Student: The target is a DUF1508 domain-containing protein from Euzebyella marina, and the binder is a nanobody. How does the starting design sit?

Target sequence: MCIFYQKLLVLDTLKNQEGEFQFLIKAKSGQILLESSFFATEENLNRAISHLTNSDLGTNDFERKTSHDGQFFFRFNEDNGTELAKSQLYDSEMGMENGIKNLISRINELKDENSL

Starting nanobody: QVQLQESGGGLVQAGGSLRLSCAASGSISSNDSMGWYRQAPGKQRELVAVIIIGNPLYADSVKGRFTISRDNAKNTVYLQMDSLRPEDTAVYYCNANSFFGDGASYWGQGTQVTVSS

Modelled complex:
């Protein structure tokens, strides 16, 4: 009998009713740190994940934005400026900056699993 | 560089089962994607199943009949194929995406699955 392990995944992948693909990156708490755009094909989903994970990410790799309601969020973009993913809304700049740091830490944890 | 070797293909009667294996050699993270595509003659290659950071995705046509699993210690992905139909006849290709290495997509040479009626 296999033990079915349902644990909180760092990265969830989803398919909507139109057959489009999306990925989410989550904090250990389950809070969504990053929500991707929708991709028509699994190949495009994989390319977007690779762009995010194969980058040597620093806090300057994210575009900081303010909503029309005065809340804060950040985006991760393609080199041509096309949005690949965005964060939830934050009530403060400090919250947003901590969100960026938490996101980078989560991605780096995935990178480090094979070196243990 | 990642090299992928499929095994487990063959001839089976409709309603039968097969289990495909794909062993990865080279530098691949347990969090990289591994999965299966298939291609019937004259058709485009299509997704069958993939595991992305432990999260399985299935094509609608195989959901409930096929089960993907991965043994990270062996860098091996499996496809358990049950309730096989003649429409499942295809060359099945292993695929890996090196998200945490060179960012490249890797493909095996393929294994033939033939389902007779």
């Amino acid at each position: 009998m296999c033990i079915f392990y349902q644990k909180l995944l760092v990265l969830d992948t989803l398919k909507n009713q139109e057959g489009e693909f999306q990925f989410l990156i989550k904090a250990k708490s389950g809070q969504i740190l990053l929500e991707s755009s929708f991709f028509a094909t699994e190949e495009n989903l994989n390319r977007a994940i690779s762009h995010l994970t194969n980058s040597d990410l620093g806090t300057n790799d994210f575009e900081r934005k303010t909503s029309h309601d005065g809340q804060f969020f950040f985006r991760f973009n393609e080199d041509n400026g096309t949005e690949l993913a965005k964060s939830q809304l934050y009530d403060s700049e400090m919250g947003m900056e901590n969100g960026i740091k938490n996101l980078i830490s989560r991605i780096n944890e995935l990178k480090d699993e094979n070196s243990l | 560089q990642v090299q992928l070797q499929e095994s487990g293909g063959g001839l089976v009667q409709a309603g039968g089962s097969l289990r495909l294996s794909c062993a990865a050699s080279g530098s691949i993270s347990s969090n990289d994607s591994m999965g299966w595509y298939r291609q019937a003659p004259g058709k485009q290659r299509e997704l069958v199943a993939v595991i992305i950071i432990g999260n399985p995705l299935y094509a609608d046509s195989v959901k409930g009949r096929f089960t993907i699993s991965r043994d990270n210690a062996k860098n091996t992905v499996y496809l358990q194929m049950d309730s096989l139909r003649p429409e499942d006849t295809a060359v099945y290709y292993c695929n890996a995406n090196s998200f945490f290495g060179d960012g490249a997509s890797y493909w095996g040479q393929g294994t033939q699955v033939t389902v007779s009626s």

Tutor: The structures and outcomes here are all computed predictions, judged at the interface, with nothing measured. Numbering runs sequentially along each chain, without an antibody scheme.

The nanobody covers both strands and helices. From CDR2, Ile52 rests on the target's Thr13, Ile53 on Leu11, and Leu57 on Thr13 and Phe21, while Asn55 hydrogen-bonds to the Thr13 backbone. From CDR3, Asn97 meets the target's Asn46, Phe99 lies along Asn46, Ile49 and Ser50, and Phe100 covers Thr53, Leu110 and Lys111. CDR1's Ser29 hydrogen-bonds to the target's Asn114. In the framework, Tyr37 and Leu47 meet the target's Glu42, and Asp60 forms a salt bridge with its Lys15.

Student: What happens with Gly101His in CDR3?

Tutor: The calculation disfavors it against the starting design. Glycine only grazes the target's Asn54, and with histidine the nanobody has no reliable placement. A rigid ring may be awkward in this part of the loop.

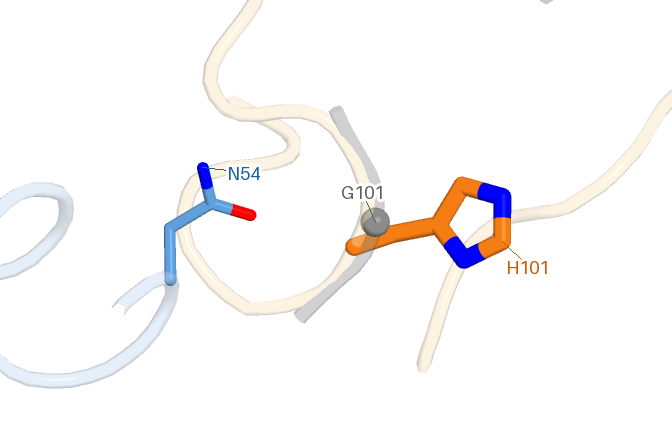
Gly101His overlaid on the earlier pose near the target's Asn54, with the old side chain gray, the new one orange and target residues blue. Only one of the repeated predictions is pictured each time, with dashes for its possible hydrogen bonds; the text goes by what most predictions agree on, which may be fewer bonds.

Student: And Gly103Leu, further along that loop?

Tutor: This mutant is disfavored too. Gly103 lies lightly against the target's Ser50 and Asn54, and leucine leaves the pose uncertain. Where a loop passes near a helix, there may be little space for a large side chain.

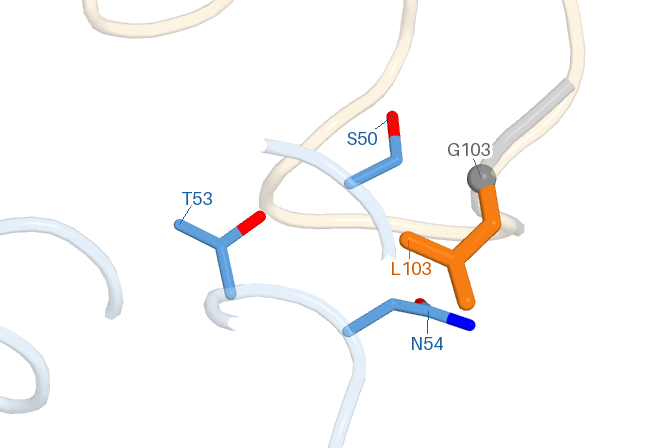
Gly103Leu overlaid on the earlier pose, with the target's Ser50, Thr53 and Asn54.

Student: How about Gly103Ser?

Tutor: Serine is also disfavored. It is small and could in principle hydrogen-bond with the target's Ser50 or Asn54, yet no dependable pose emerges. Perhaps any side chain crowds this spot, or the loop needs a backbone bend that glycine makes most easily.

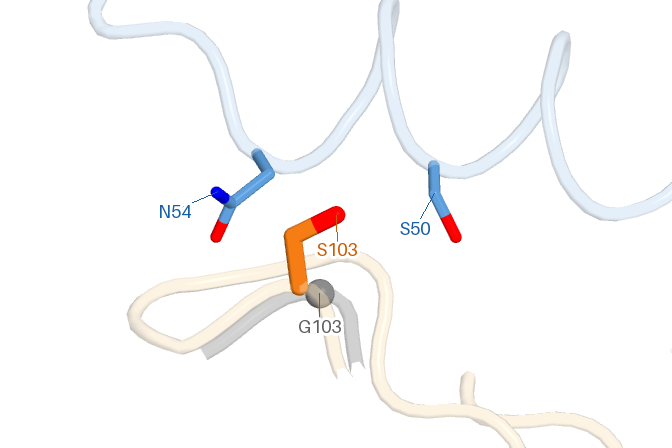
Gly103Ser overlaid on the earlier pose, beside the target's Ser50 and Asn54.

Student: What does Ala104Arg do, next door in CDR3?

Tutor: It is disfavored by the calculation. Alanine has no consistent contact with the target, and the arginine mutant cannot be placed with confidence. The contacts don't explain this result.

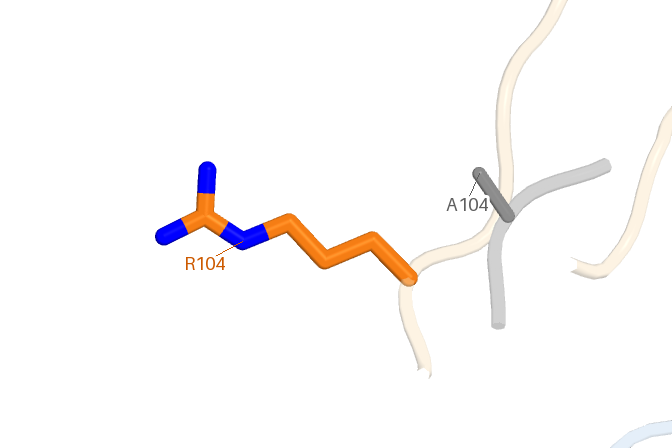
Ala104Arg, with no target residue close enough to be drawn.

Student: And Gly103Arg?

Tutor: Against the starting design, it comes out disfavored. Glycine's light touch on the target's Ser50 and Asn54 gives way to an unsettled pose. A long, charged side chain seems no more welcome than a greasy or a small one.

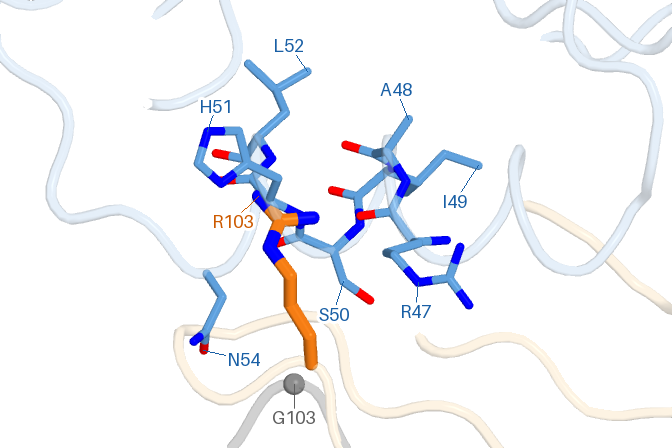
Gly103Arg overlaid on the earlier pose, with the target's stretch from Arg47 to Leu52 and its Asn54.

Student: What about Gly103Thr?

Tutor: The calculation disfavors threonine as well, again without a trustworthy pose. It branches right beside the backbone, limiting the loop's freedom. Such different replacements all faring poorly suggests that glycine's smallness or flexibility matters beside the target's Ser50 and Asn54. The starting design remains the running best.

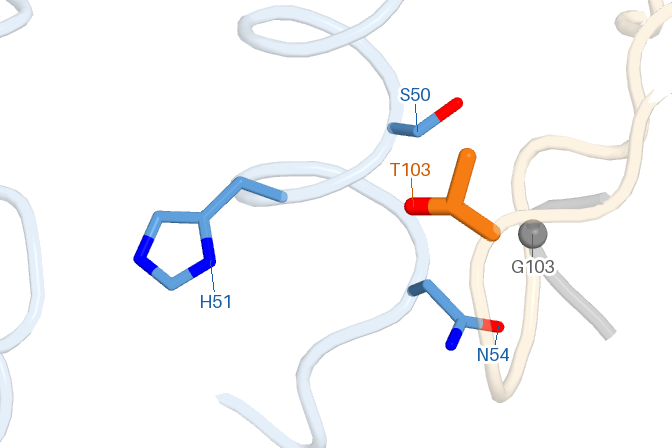
Gly103Thr overlaid on the earlier pose, near the target's Ser50, His51 and Asn54.

Student: How does a mutant with Ser30Lys in CDR1 and Ile53Phe in CDR2 fare?

Tutor: It is strongly favored and becomes the running best, with both changes carried forward. Lys30 only brushes the target's Asn114, as serine does. Ile53 contacts the target's Leu11, whereas Phe53 reaches both Leu11 and Leu110. A broad nonpolar ring suits two leucines and could bridge the strand and the helix that carry them. That is a plausible explanation, but the changes arrive together, so neither can take the credit alone.

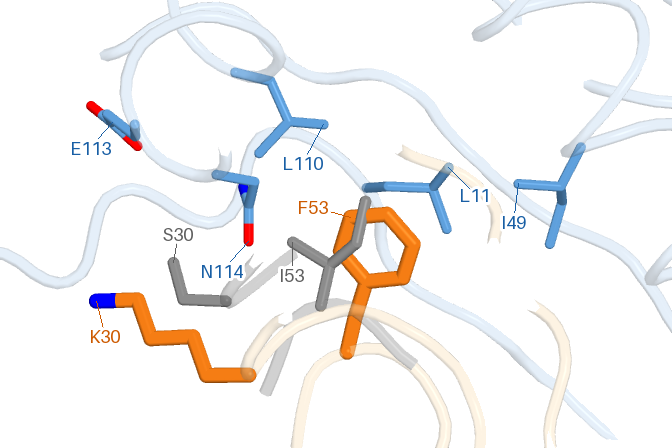
Ile53Phe and Ser30Lys, with the target's Leu11, Ile49, Leu110, Glu113 and Asn114.

Student: On that design, what does Gly101Gln do?

Tutor: The calculation favors it, so Gln101 joins the running best. In place of glycine's faint contact with the target's Asn54, glutamine hydrogen-bonds to the Asn114 backbone and leans against Leu116. Elsewhere, the binder's Leu57 gains contact with the target's Thr13 and Leu14, while backbone hydrogen bonds are lost from the binder's Phe99 to Asn54 and from its Gly103 to Ser50.

A flexible arm with an amide tip may reach the target's tail in a way that histidine's ring cannot. The histidine mutant has different residues at 30 and 53, though, so the comparison is imperfect.

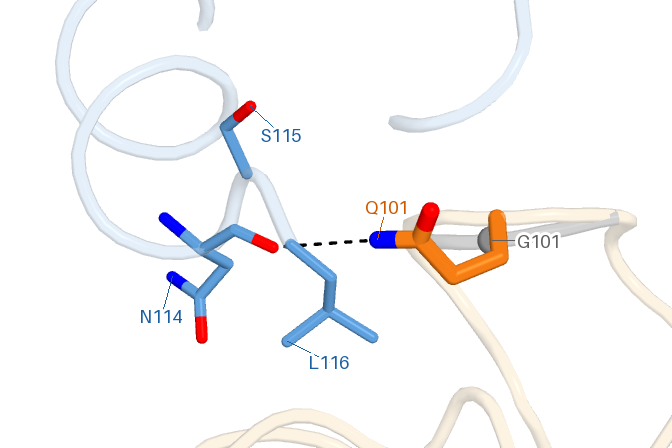
Gly101Gln, with the target's Asn114, Ser115 and Leu116.

Student: What about Ser27Thr in CDR1 together with Phe99Met in CDR3?

Tutor: That pair is heavily disfavored against the running best. Ser27 hardly meets the target's Leu116, but Phe99 lies across Asn46, Ile49 and Ser50 and hydrogen-bonds through its backbone to Thr53. The mutant has no convincing pose. Methionine is nonpolar but lacks a flat face to lay on the helix, which makes it the likelier cause, although the pair cannot establish that.

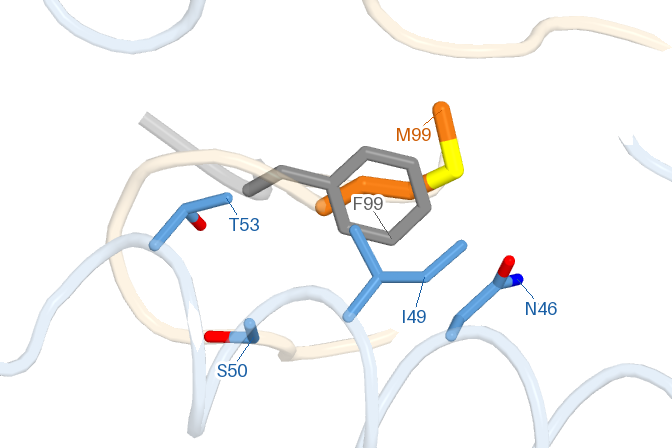
Phe99Met, with the target's Asn46, Ile49, Ser50 and Thr53.

Student: And Phe53Gly?

Tutor: It is disfavored by a wide margin. Glycine removes the ring that spans the target's Leu11 and Leu110, and the nanobody's placement becomes uncertain. Since this change stands alone, it supports the idea that the nonpolar patch needs covering.

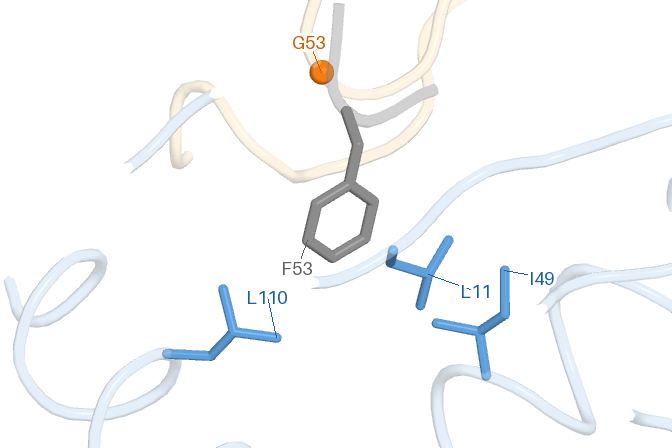
Phe53Gly overlaid on the earlier pose, with the target's Leu11, Ile49 and Leu110.

Student: What comes of Asn97Thr in CDR3?

Tutor: This change is favored by the calculation and is carried into the running best. Asparagine simply rests against the target's Asn46, while threonine keeps that contact and adds a hydrogen bond. The binder's Ser33 also gains hydrogen bonds to the target's Glu42 and Asn46. A compact side chain with a hydroxyl seems to suit this polar part of the helix, and may let neighboring groups line up with it.

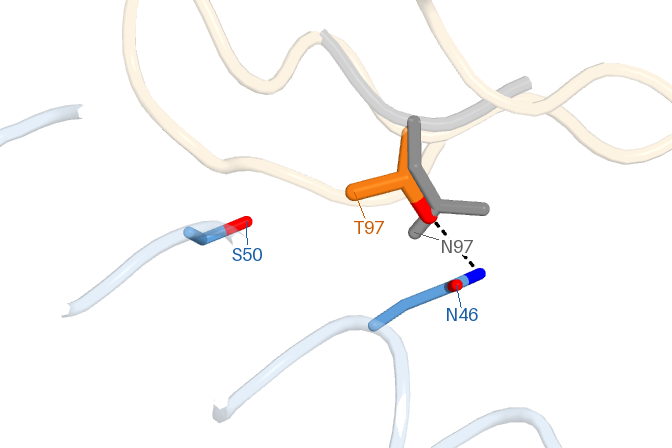
Asn97Thr, with the target's Asn46 and Ser50.

Student: How do Ser27Glu in CDR1 and Ile52Tyr in CDR2 fare together?

Tutor: The calculation strongly disfavors them. Ser27 is at the fringe, near the target's Leu116, while Ile52 sits against Thr13. With both replaced, no reliable pose is found. Tyrosine may be too large for isoleucine's space, but the new negative charge could also contribute.

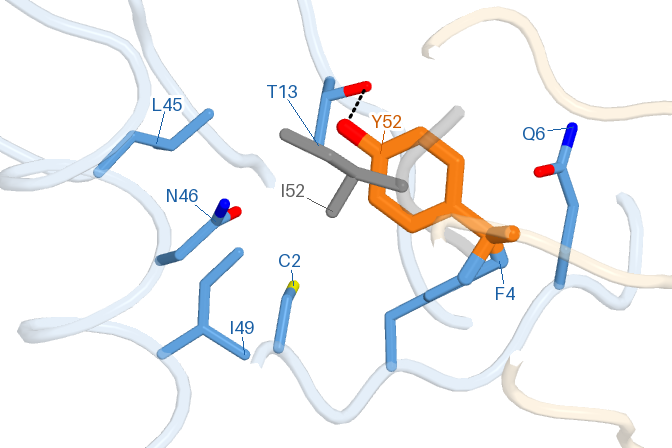
Ile52Tyr, with target residues including Thr13, Leu45, Asn46 and Ile49.

Student: And Ile52Val alone?

Tutor: Valine is disfavored. Like isoleucine it contacts the target's Thr13, and its backbone even adds a hydrogen bond to that residue, so the contacts alone don't account for the outcome. Being one carbon smaller, it may fill the space less snugly. An extra hydrogen bond need not make a better design.

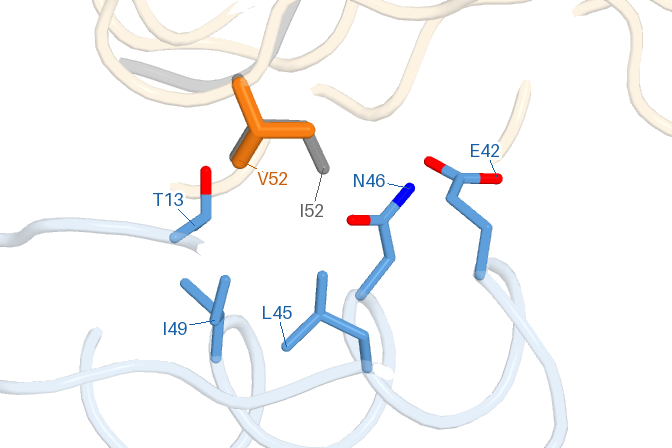
Ile52Val, with the target's Thr13, Glu42, Leu45, Asn46 and Ile49.

Student: What about Asn55Phe in CDR2 with Asp102Asn in CDR3?

Tutor: This mutant is sharply disfavored. In the running best, Asn55 only skims the target's Thr13 and Asp102 only skims its Asn54, yet replacing them leaves the pose in doubt. Those slight contacts explain little. Added bulk or lost charge might disturb the loops, and the two effects cannot be separated.

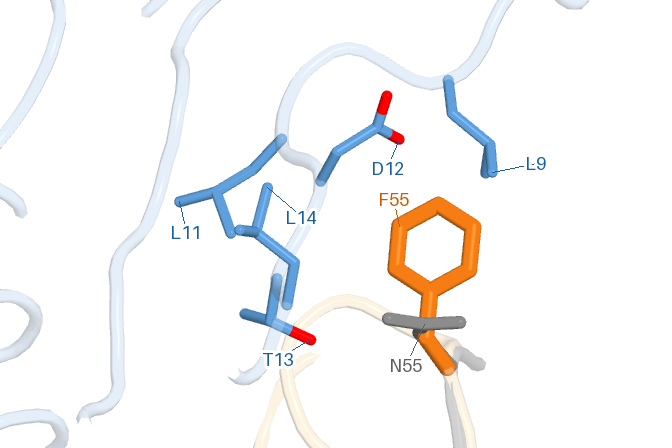
Asn55Phe overlaid on the earlier pose, with the target's Leu9, Leu11, Asp12, Thr13 and Leu14.

Student: What does Phe53Gly do now that Thr97 is present?

Tutor: Once more, the calculation strongly disfavors it. With the ring gone from the target's Leu11 and Leu110, there is no settled pose. The added hydrogen bonds around the target's Asn46 apparently cannot make up for it.

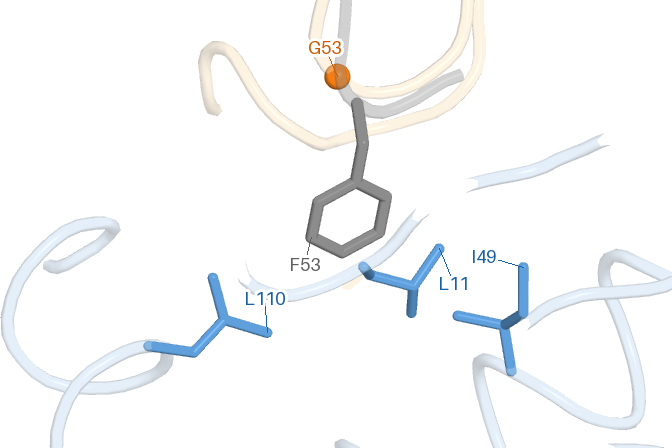
Phe53Gly overlaid on the earlier pose, beside the target's Leu11, Ile49 and Leu110.

Student: And Phe53Tyr?

Tutor: Tyrosine is heavily disfavored relative to the running best. It keeps phenylalanine's contact with the target's Leu110 and gains a hydrogen bond to Glu113, but loses Leu11. Accommodating the hydroxyl may draw the ring away from that leucine. Isoleucine and phenylalanine both reach Leu11, so nonpolar contact there seems worth more than the new polar bond.

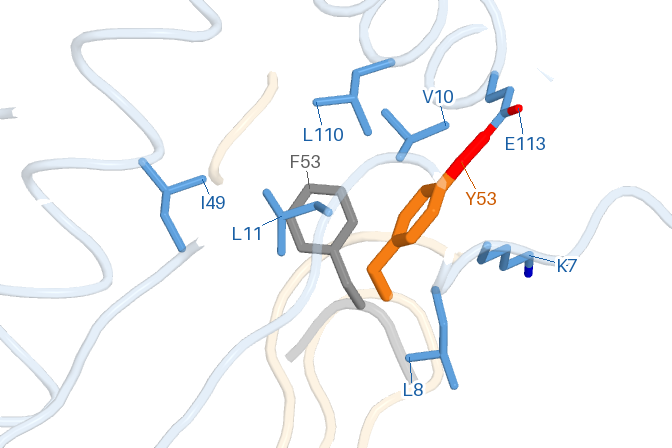
Phe53Tyr, with target residues including Leu11, Ile49, Leu110 and Glu113.

Student: What happens with Phe99Asn?

Tutor: It is disfavored, and by a lot. In the running best, Phe99 covers the target's Asn46, Ile49, Ser50 and Thr53, with backbone hydrogen bonds to Thr53 and Asn54. The asparagine mutant has no dependable placement. Although much of this helix face is polar, a small amide probably cannot replace the ring's broad contact, especially over Ile49. The methionine-containing mutant is consistent with that reading.

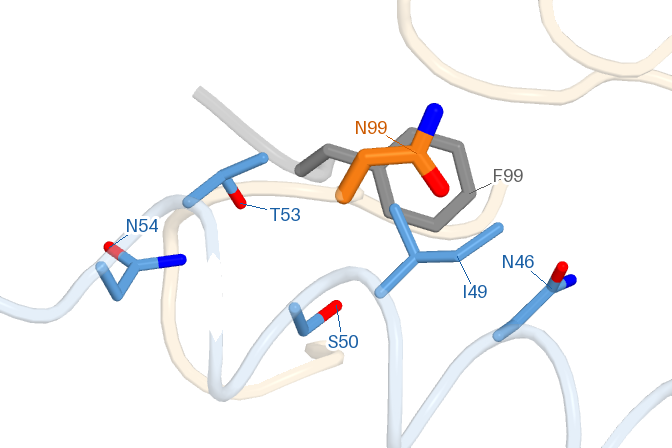
Phe99Asn overlaid on the earlier pose, with the target's Asn46, Ile49, Ser50, Thr53 and Asn54.

Student: Which design is best overall?

Tutor: It carries Ser30Lys, Ile53Phe, Asn97Thr and Gly101Gln. The calculation strongly favors it over the start and predicts its interface with confidence, though whether it really binds is unknown.

Final nanobody: QVQLQESGGGLVQAGGSLRLSCAASGSISKNDSMGWYRQAPGKQRELVAVIIFGNPLYADSVKGRFTISRDNAKNTVYLQMDSLRPEDTAVYYCNATSFFQDGASYWGQGTQVTVSS

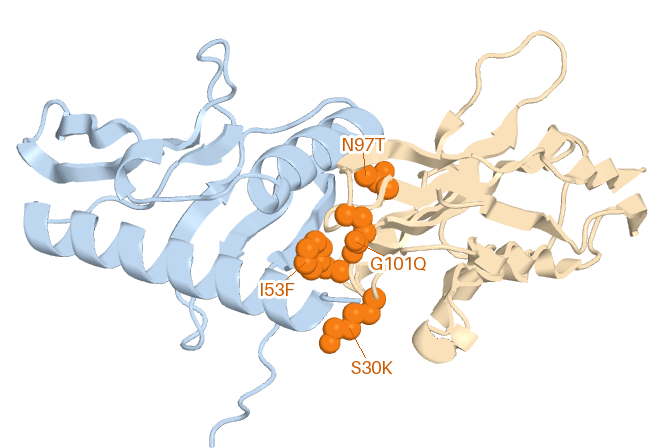
The whole final complex, with the target pale blue, the binder pale orange and the side chains that differ from the start as orange spheres.

Student: So what does this target want from a binder?

Tutor: The predictions favor nonpolar contacts surrounded by well-placed polar ones. In the binder, they favor phenylalanine at 53 across the target's Leu11 and Leu110, phenylalanine at 99 along the helix around Ile49, and isoleucine at 52 against Thr13. A small hydroxyl-bearing threonine suits 97, facing the target's Asn46. Glutamine suits 101, where the final design keeps the Leu116 contact but no longer shows its hydrogen bond to Asn114.

Other binder residues support the interface without having been varied. Phe100 covers the target's Thr53 and Leu110, Leu57 meets Thr13, Leu14 and Phe21, Ser29 and Asn31 bond to Asn114, Ser33 and Tyr37 bond to Glu42, and Asp60 pairs with Lys15.

The predictions argue against removing the ring at the binder's 53 or 99, adding a hydroxyl at 53, shrinking Ile52, or placing histidine at 101 or arginine at 104. They also favor leaving glycine at 103, even though it makes so little contact.